Reshaping an antibody against chorismate mutase/prephenate dehydratase

A tyrosine reaches out from a strand of the bifunctional chorismate mutase/prephenate dehydratase of Enterobacteriaceae, offering a ring to lean on and a hydroxyl to hydrogen-bond. Our antibody Fv covers it and the neighboring helix. Every structure and outcome here is a prediction, with no measured affinity behind it.

Target: METGQADYAVVPIENTSSGAINDVYDLLQHTSLSIVGEMTLTIDHCLLVSGTTDLSTINTVYSHPQPFQQCSKFLNRYPHWKIEYTESTSAAMEKVAQAKSPHVAALGSEAGGTLYGLQVLERIEANQRQNFTRFVVLRT

Starting antibody: VH: EVKLQESGPSLVKPSQTLSLTCSVTGDSDDIPLWSWIRQFPGNRLEYMGFVDFRGQSLYNPSLKSRISITRDTSKNQYYLDLNSVTTEDTAVYYCANWDGDYWGQGTTVTVSS VL: DIELTQSPATLSVTPGNSVSISCRASQSVTDVFGQNQLFWYQQKSHESPRLLIKYASELESGIPSRFSGSGSGTDFTLSINSVETEDLAVYFCQQSLYWPVTFGGGTKLEIK

Modelled complex:
Amino acid sequence: METGQADYAVVPIENTSSGAINDVYDLLQHTSLSIVGEMTLTIDHCLLVSGTTDLSTINTVYSHPQPFQQCSKFLNRYPHWKIEYTESTSAAMEKVAQAKSPHVAALGSEAGGTLYGLQVLERIEANQRQNFTRFVVLRT
Amino acid sequence: EVKLQESGPSLVKPSQTLSLTCSVTGDSDDIPLWSWIRQFPGNRLEYMGFVDFRGQSLYNPSLKSRISITRDTSKNQYYLDLNSVTTEDTAVYYCANWDGDYWGQGTTVTVSS
Amino acid sequence: DIELTQSPATLSVTPGNSVSISCRASQSVTDVFGQNQLFWYQQKSHESPRLLIKYASELESGIPSRFSGSGSGTDFTLSINSVETEDLAVYFCQQSLYWPVTFGGGTKLEIK
């Protein structure tokens, strides 16, 4: 919280893998805190790069099998890109961060990219319905 | 409806290559990753690897250079080759998609003299 | 490789009672999106595995609602409410967050 003048909390109440998060739902029923907002974060895969580049410069993409499967329709638009499998999306992001090359990208979350100092080049629509997490904003 | 069926020999001699085919029928155009999984006597499952929508493959390190998984998209067929087999490769072999909602019936392969 | 440890190895239950099966991962299988890359399969005698639960808690289409899954991180549970005789099977958990994909050793459910 950057204001430092009010205590806000952002808590997850639902996501696509768990549905409603029952423990948080039960807490909300017993609290005197006020719900002052709601937000939904769509969990899309991102093409993550270490610096300024563009799609025509990319030739290699790293990720785990799951993001590649979910984004196969997008990746088929760029058949000249080499796809390279890694043990995890974190491993892919580390490789791209260390390479410091305009030719390589990782496929993974924006949050993971930020952790490794990577920038989002493209947000990718997955082949199927997007994953999401719904949050409520609470205030004292 | 997508259906998978494994075919190939039920008996293979030690040191030979085990070759299996997975034939896929139905509307499978949206399935990008196709896998081979085996089940040893005593029920233990081992994920062997997959071939992807680009024809690239990824293999379990435990199988190293012994394994090859390939595809023929014109026939909608997926292949497993396992080289230099031993009696420890005796198992039921399944093909399946990555998400695991489609499995073949399985084919039993015995490695014996 | 991520090791998945299932407990108990064998369960024996009277129809109508409920059971729980545990799967413990050697490290977290929850991804950065908060999604659990943990799956449950049922395998009846002489059949291929059948997917029951996706992402730890999402019931696969066509699976009876008496099956449910829960957990996150390293600890997961498959629950069967009011067990039926057709539920006689071996149950496996599987993780797909880290390559290679791994399975638990299985839990055999016996019906009294």

Numbering runs sequentially along each chain. Antibody residues are marked VH or VL, and unmarked residues belong to the target. Initially, CDR-H2 lies against that tyrosine, Y85, while CDR-H1 and CDR-H3 meet the helix at P65 and Q69, and CDR-L3 reaches H64 and E87. Each mutant is compared with the parent sequence, the best design so far.

Problem: What does VH L33E + VL S57D do?

Solution: Predicted affinity decreases sharply, and no reliable pose emerges. VL S57 has no stable contact to lose, but VH L33 rests on P65 and Q69, where burying a carboxylate is probably costly.

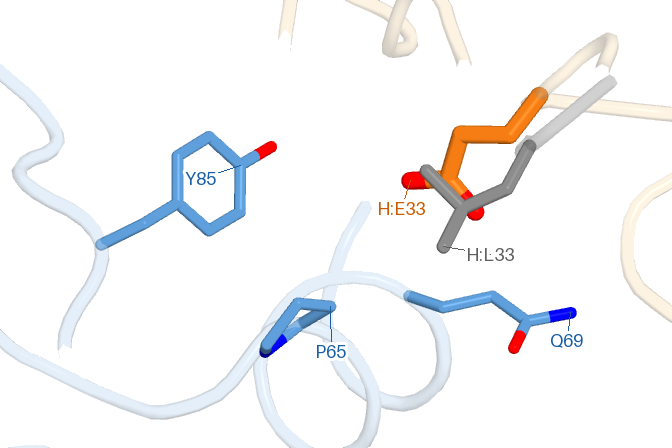
VH L33E near P65, Q69 and Y85, with the old side chain gray, the new one orange and target residues blue. Each close-up shows one of several predicted models, with close polar atoms joined by dashes; the text goes by what most predictions agree on, which may be fewer bonds.

Problem: How does VH W98Y + VL Y98H fare?

Solution: Predicted binding is essentially unchanged. In CDR-H3, tryptophan touches H64, P65 and Q69 and hydrogen-bonds to Q66, whereas tyrosine keeps only P65. The VL histidine gives up S88 and grazes H64 and E87. The contacts do not readily explain this tolerance.

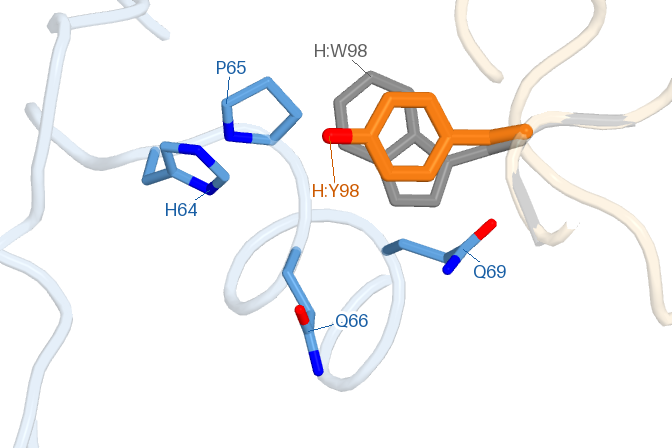
VH W98Y with H64, P65, Q66 and Q69.

Problem: What about VH P32Y + VL F33L?

Solution: The modelled interaction holds steady. The CDR-H1 tyrosine keeps proline's contacts with Q69 and S72 and adds K73 and N127. In CDR-L1, the smaller leucine loses I43 and only brushes S109 and A111. Gain and loss may cancel.

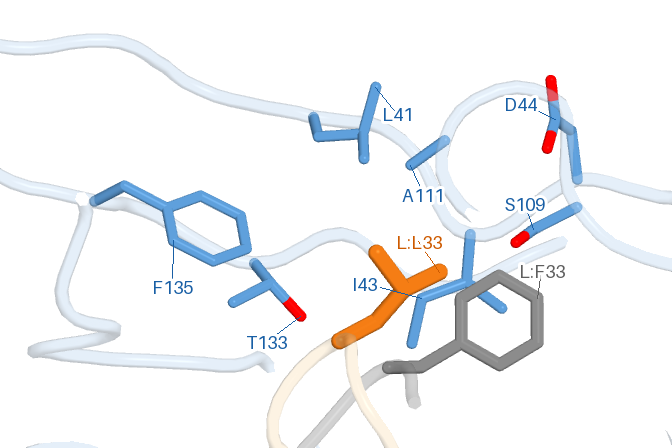
VL F33L near I43, S109 and A111.

Problem: What follows from VH R54H + VH D99H?

Solution: This mutant is a poorer predicted binder. The CDR-H2 arginine hydrogen-bonds to the backbone of L75, Y78 and W81. Histidine, shorter and with fewer donors, merely rests on P79. The bond from VH D99 to Q69 also goes, so either mutation could be responsible.

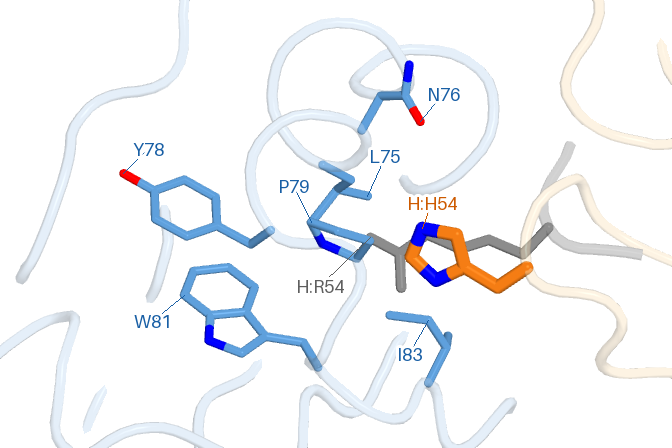
VH R54H with L75, Y78, P79 and W81.

Problem: How does VH F53I + VH R54I compare?

Solution: The modelled interaction gets much weaker. VH F53 lies across S72, L75, N76 and I83, whereas the two isoleucines only skim N76 and W81. A hydrocarbon side chain cannot replace arginine's hydrogen bonds, which likely contributes.

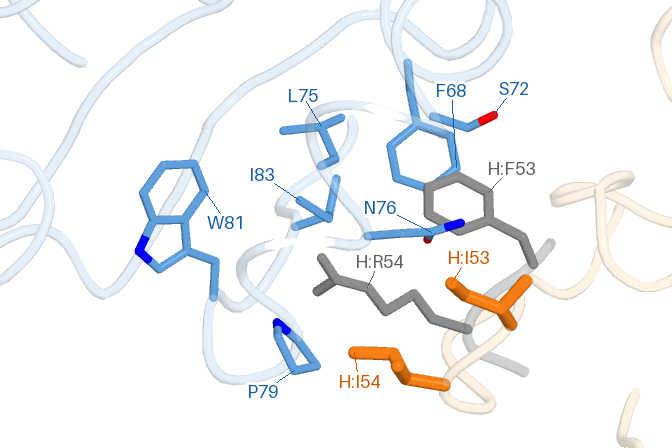
VH F53I + VH R54I near S72, L75, N76, W81 and I83.

Problem: What happens with VH P32Y + VH F50M?

Solution: It is far less likely to bind, by the model, and cannot be placed with confidence. VH P32Y is tolerated alongside VL F33L, so suspicion falls on the flexible methionine, which replaces a ring against P65 and Y85, or on the combination.

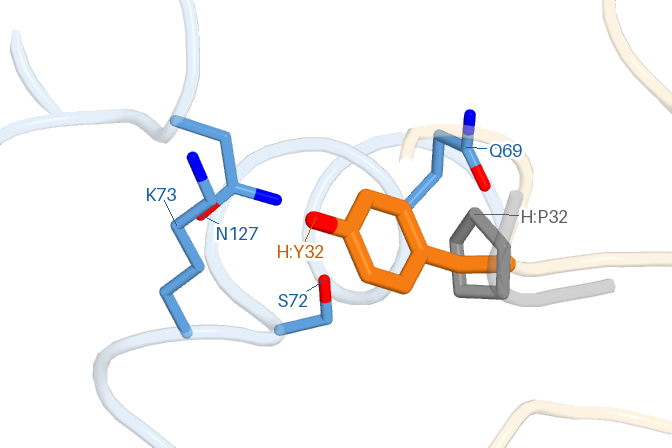
VH P32Y with Q69, S72, K73 and N127.

Problem: Where does VH D52S + VH F53H lead?

Solution: Predicted affinity decreases. Serine preserves the hydrogen bond to Y85, histidine makes one to N76, and both touch F68. That apparently fails to repay the lost packing of the old pair and the lost salt bridge from VH D30 to K73.

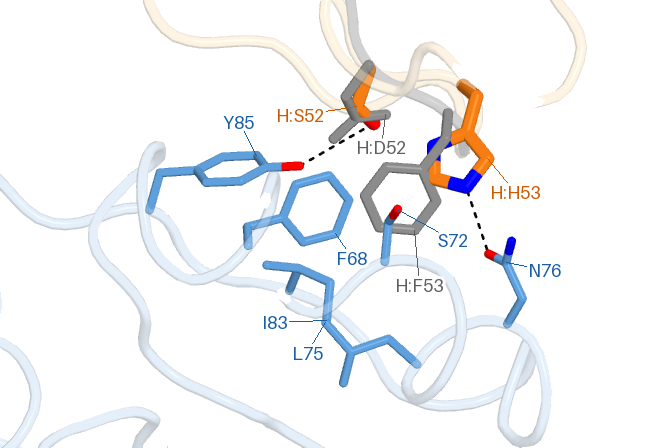
VH D52S + VH F53H near F68, N76 and Y85.

Problem: What does VH L58Y + VL L97F do?

Solution: It is a better predicted binder and becomes the parent sequence. In a shifted pose, the CDR-H2 tyrosine spans P65, Y85 and T86, where leucine reaches only Y85. VL position 97 bonds to H64 through its backbone either way, so the broader VH ring is the likelier contributor, though it is not tested alone.

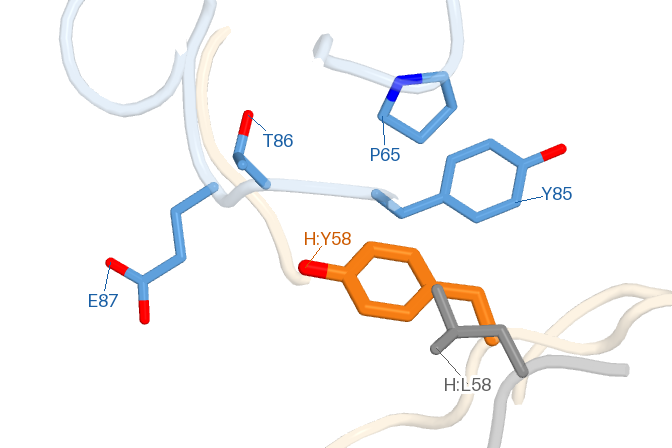
VH L58Y with P65, Y85, T86 and E87.

Problem: How does VH L33F + VH Y58A fare?

Solution: The pair is computed to be unfavorable. Phenylalanine adds F68 and Y85 to leucine's contacts, but alanine surrenders P65 and T86. This fits a useful role for the VH Y58 ring, although phenylalanine could also be too bulky.

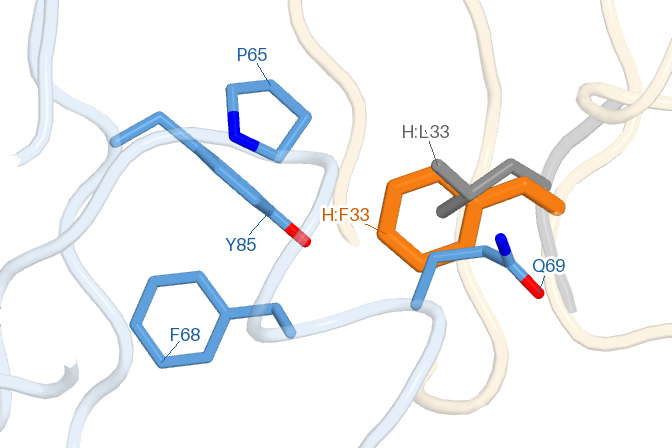
VH L33F among P65, F68, Q69 and Y85.

Problem: What about VH F53E + VL F33D?

Solution: Predicted affinity increases, and both mutations join the parent sequence. The VL aspartate turns a packing contact with S109 into a hydrogen bond. The glutamate only grazes S72 and N76, but the pose adjusts: VH L33 and VH D52 reach F68, and VH R54 gains a bond to the P79 backbone. These additions may outweigh the missing rings.

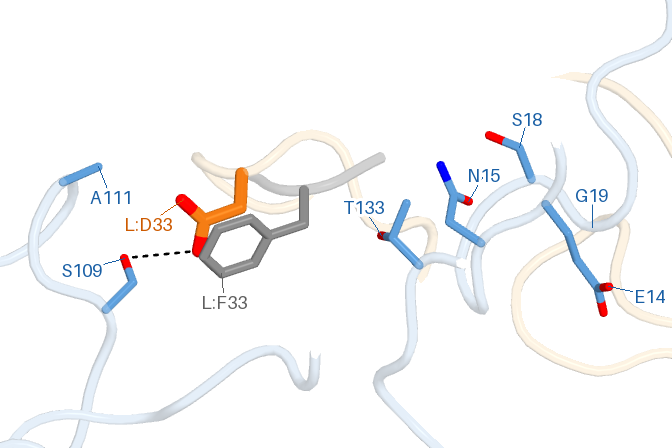
VL F33D near S109, A111 and T133.

Problem: What comes of VH F50V + VL Y98I?

Solution: The modelled interaction gets stronger, making this the parent sequence. Valine lets go of P65 and Y85, while isoleucine loses tyrosine's hydrogen bond to E87 and scarcely meets S88. VL W99 gains P65. Smaller neighbors may let it settle, but the contacts alone do not explain the improvement.

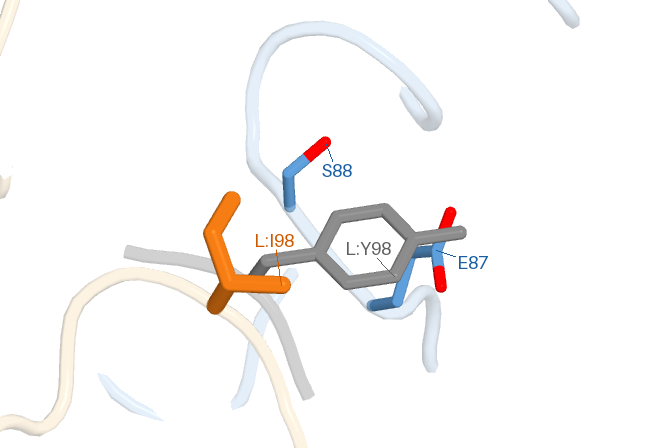
VL Y98I beside E87 and S88.

Problem: How does VH R54Y + VL W99N compare?

Solution: It is a much poorer predicted binder, with no dependable pose. Tyrosine cannot reproduce arginine's bonds to four backbone positions, and asparagine lacks the broad ring that VL W99 lays on P65 and E87. Both losses may matter.

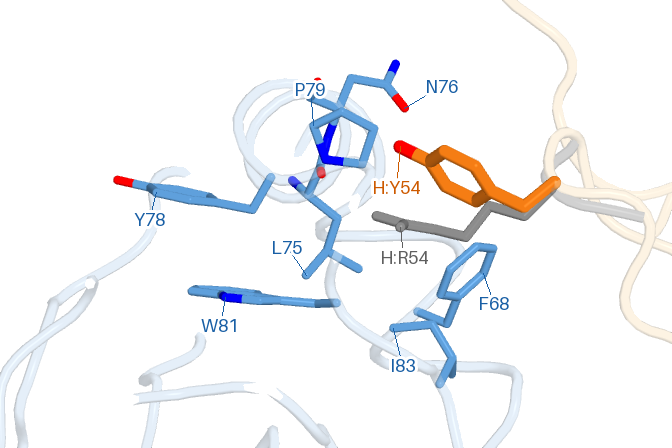
VH R54Y, overlaid on the parent pose, near L75, Y78, P79 and W81.

Problem: What happens with VH R54N + VL G34Q?

Solution: Predicted affinity decreases steeply, and the placement is again uncertain. Asparagine can donate hydrogen bonds but is probably too short to stand in for arginine. Replacing VL G34, whose backbone bonds to S17, may also strain CDR-L1.

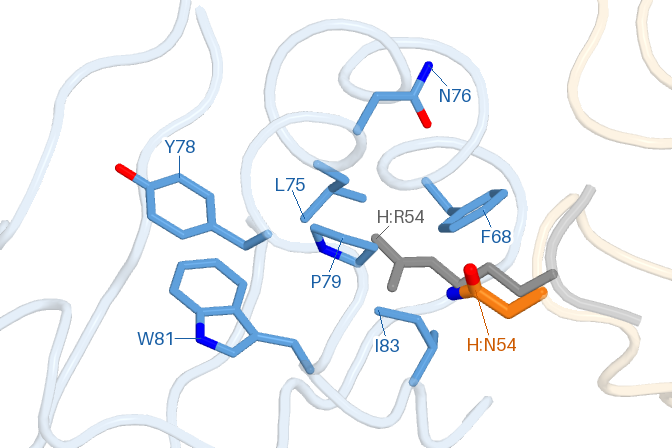
VH R54N, overlaid on the parent pose, with L75, Y78, P79 and W81.

Problem: What does VH L33Y + VL N36D do?

Solution: It is computed to be highly unfavorable. The pose moves, and neither new residue holds a target contact. VL N36 only brushes S17 to begin with, so the likelier problem is fitting a larger, more polar tyrosine into leucine's place against P65, F68 and Q69.

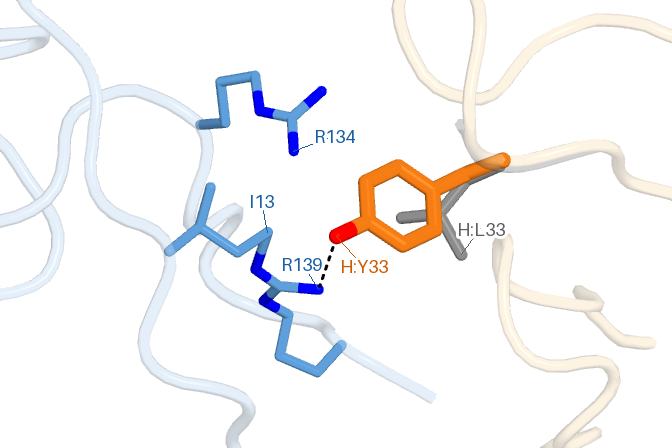
VH L33Y, with the parent overlaid on the mutant pose, near I13, R134 and R139.

Problem: Where does VL V32E + VL I98W lead?

Solution: The mutant is less likely to bind, by the model. Glutamate bonds to S90 and touches M93 but gives up valine's hydrophobic contact with L115, while tryptophan leans on S88. Hydrogen bonds from VH R54 to Y78 and VL Q35 to N131 vanish, perhaps outweighing the gains.

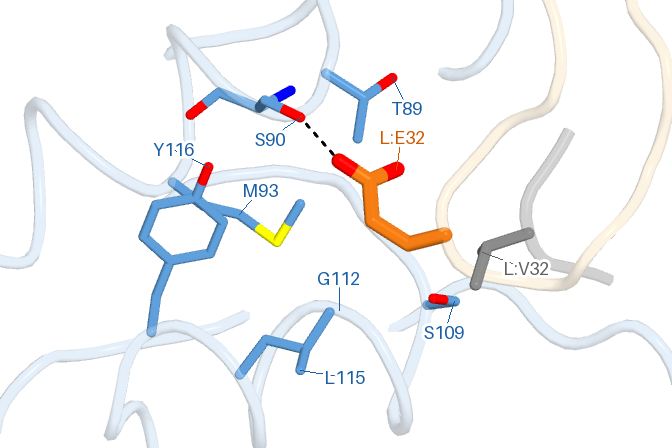
VL V32E with S90, M93, G112 and L115.

Problem: What about VL G34K + VL Y55L?

Solution: Predicted affinity stays about level, and the parent sequence is retained. These positions lose their hydrogen bonds to S17 and Q66, respectively. VL E58 picks up S17, which may partly compensate.

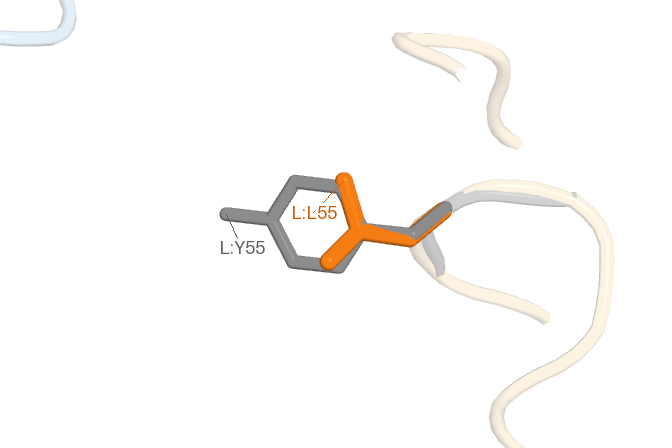
VL Y55L, with the parent overlaid on the mutant pose and no target residue near enough to draw.

Problem: How does VH L33W + VH D99Y fare?

Solution: The modelled interaction gets far weaker. Tryptophan adds Y85 to leucine's contacts, while tyrosine trades aspartate's bond to Q69 for the R129 backbone. As the pose shifts, VH P32 leaves Q69 and S72, and VH D52 leaves F68, suggesting that the added bulk displaces neighbors from the helix.

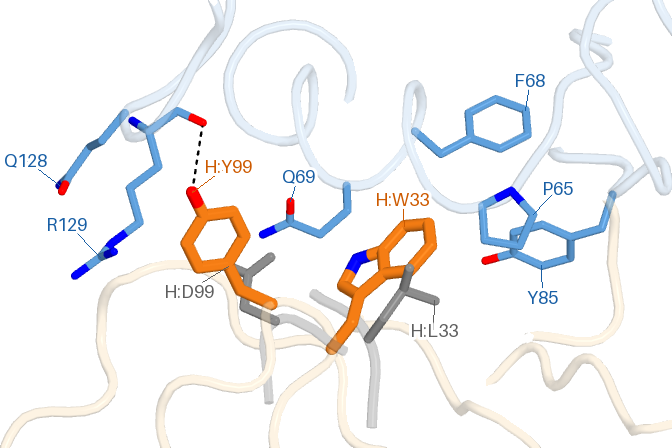
VH L33W + VH D99Y near P65, F68, Q69, Y85 and R129.

The best design carries VH F50V + VH F53E + VH L58Y + VL F33D + VL L97F + VL Y98I. It is a far better predicted binder than the start, with a confidently modelled interface.

Final antibody: VH: EVKLQESGPSLVKPSQTLSLTCSVTGDSDDIPLWSWIRQFPGNRLEYMGVVDERGQSYYNPSLKSRISITRDTSKNQYYLDLNSVTTEDTAVYYCANWDGDYWGQGTTVTVSS VL: DIELTQSPATLSVTPGNSVSISCRASQSVTDVDGQNQLFWYQQKSHESPRLLIKYASELESGIPSRFSGSGSGTDFTLSINSVETEDLAVYFCQQSFIWPVTFGGGTKLEIK

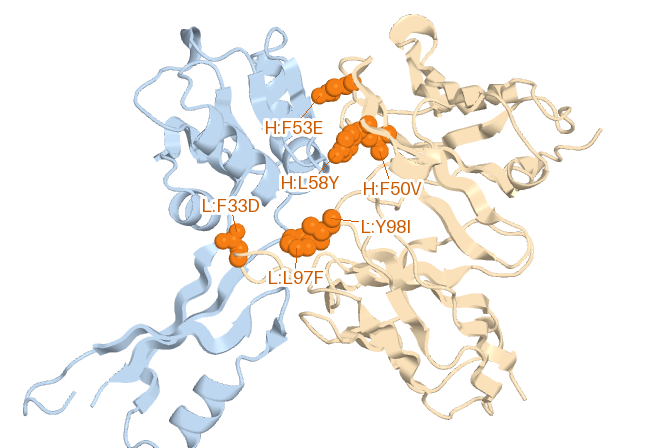
The final complex, with the target pale blue, the antibody pale orange and the changed side chains as orange spheres.

What does this target want? The mutations come in pairs, so individual preferences are inferences. The predictions favor arginine at VH 54, reaching the backbone of L75, Y78, P79 and W81, and a medium-sized hydrophobic leucine at VH 33 against P65, F68 and Q69. They also favor tyrosine at VH 58 across P65, Y85 and T86, and short hydrogen-bond acceptors at VH 99 and VL 33, facing Q69 and S109. CDR-L3 supplies backbone bonds to H64 and E87, with the VL W99 ring on P65.

Smaller aliphatic residues can serve at VH 50 and VL 98, and VH 53 need not be aromatic. The predictions argue against replacing VH R54 or putting charge or a large ring at VH 33. Extra contacts from a bulkier side chain are no guarantee of higher predicted affinity, so check what its neighbors lose.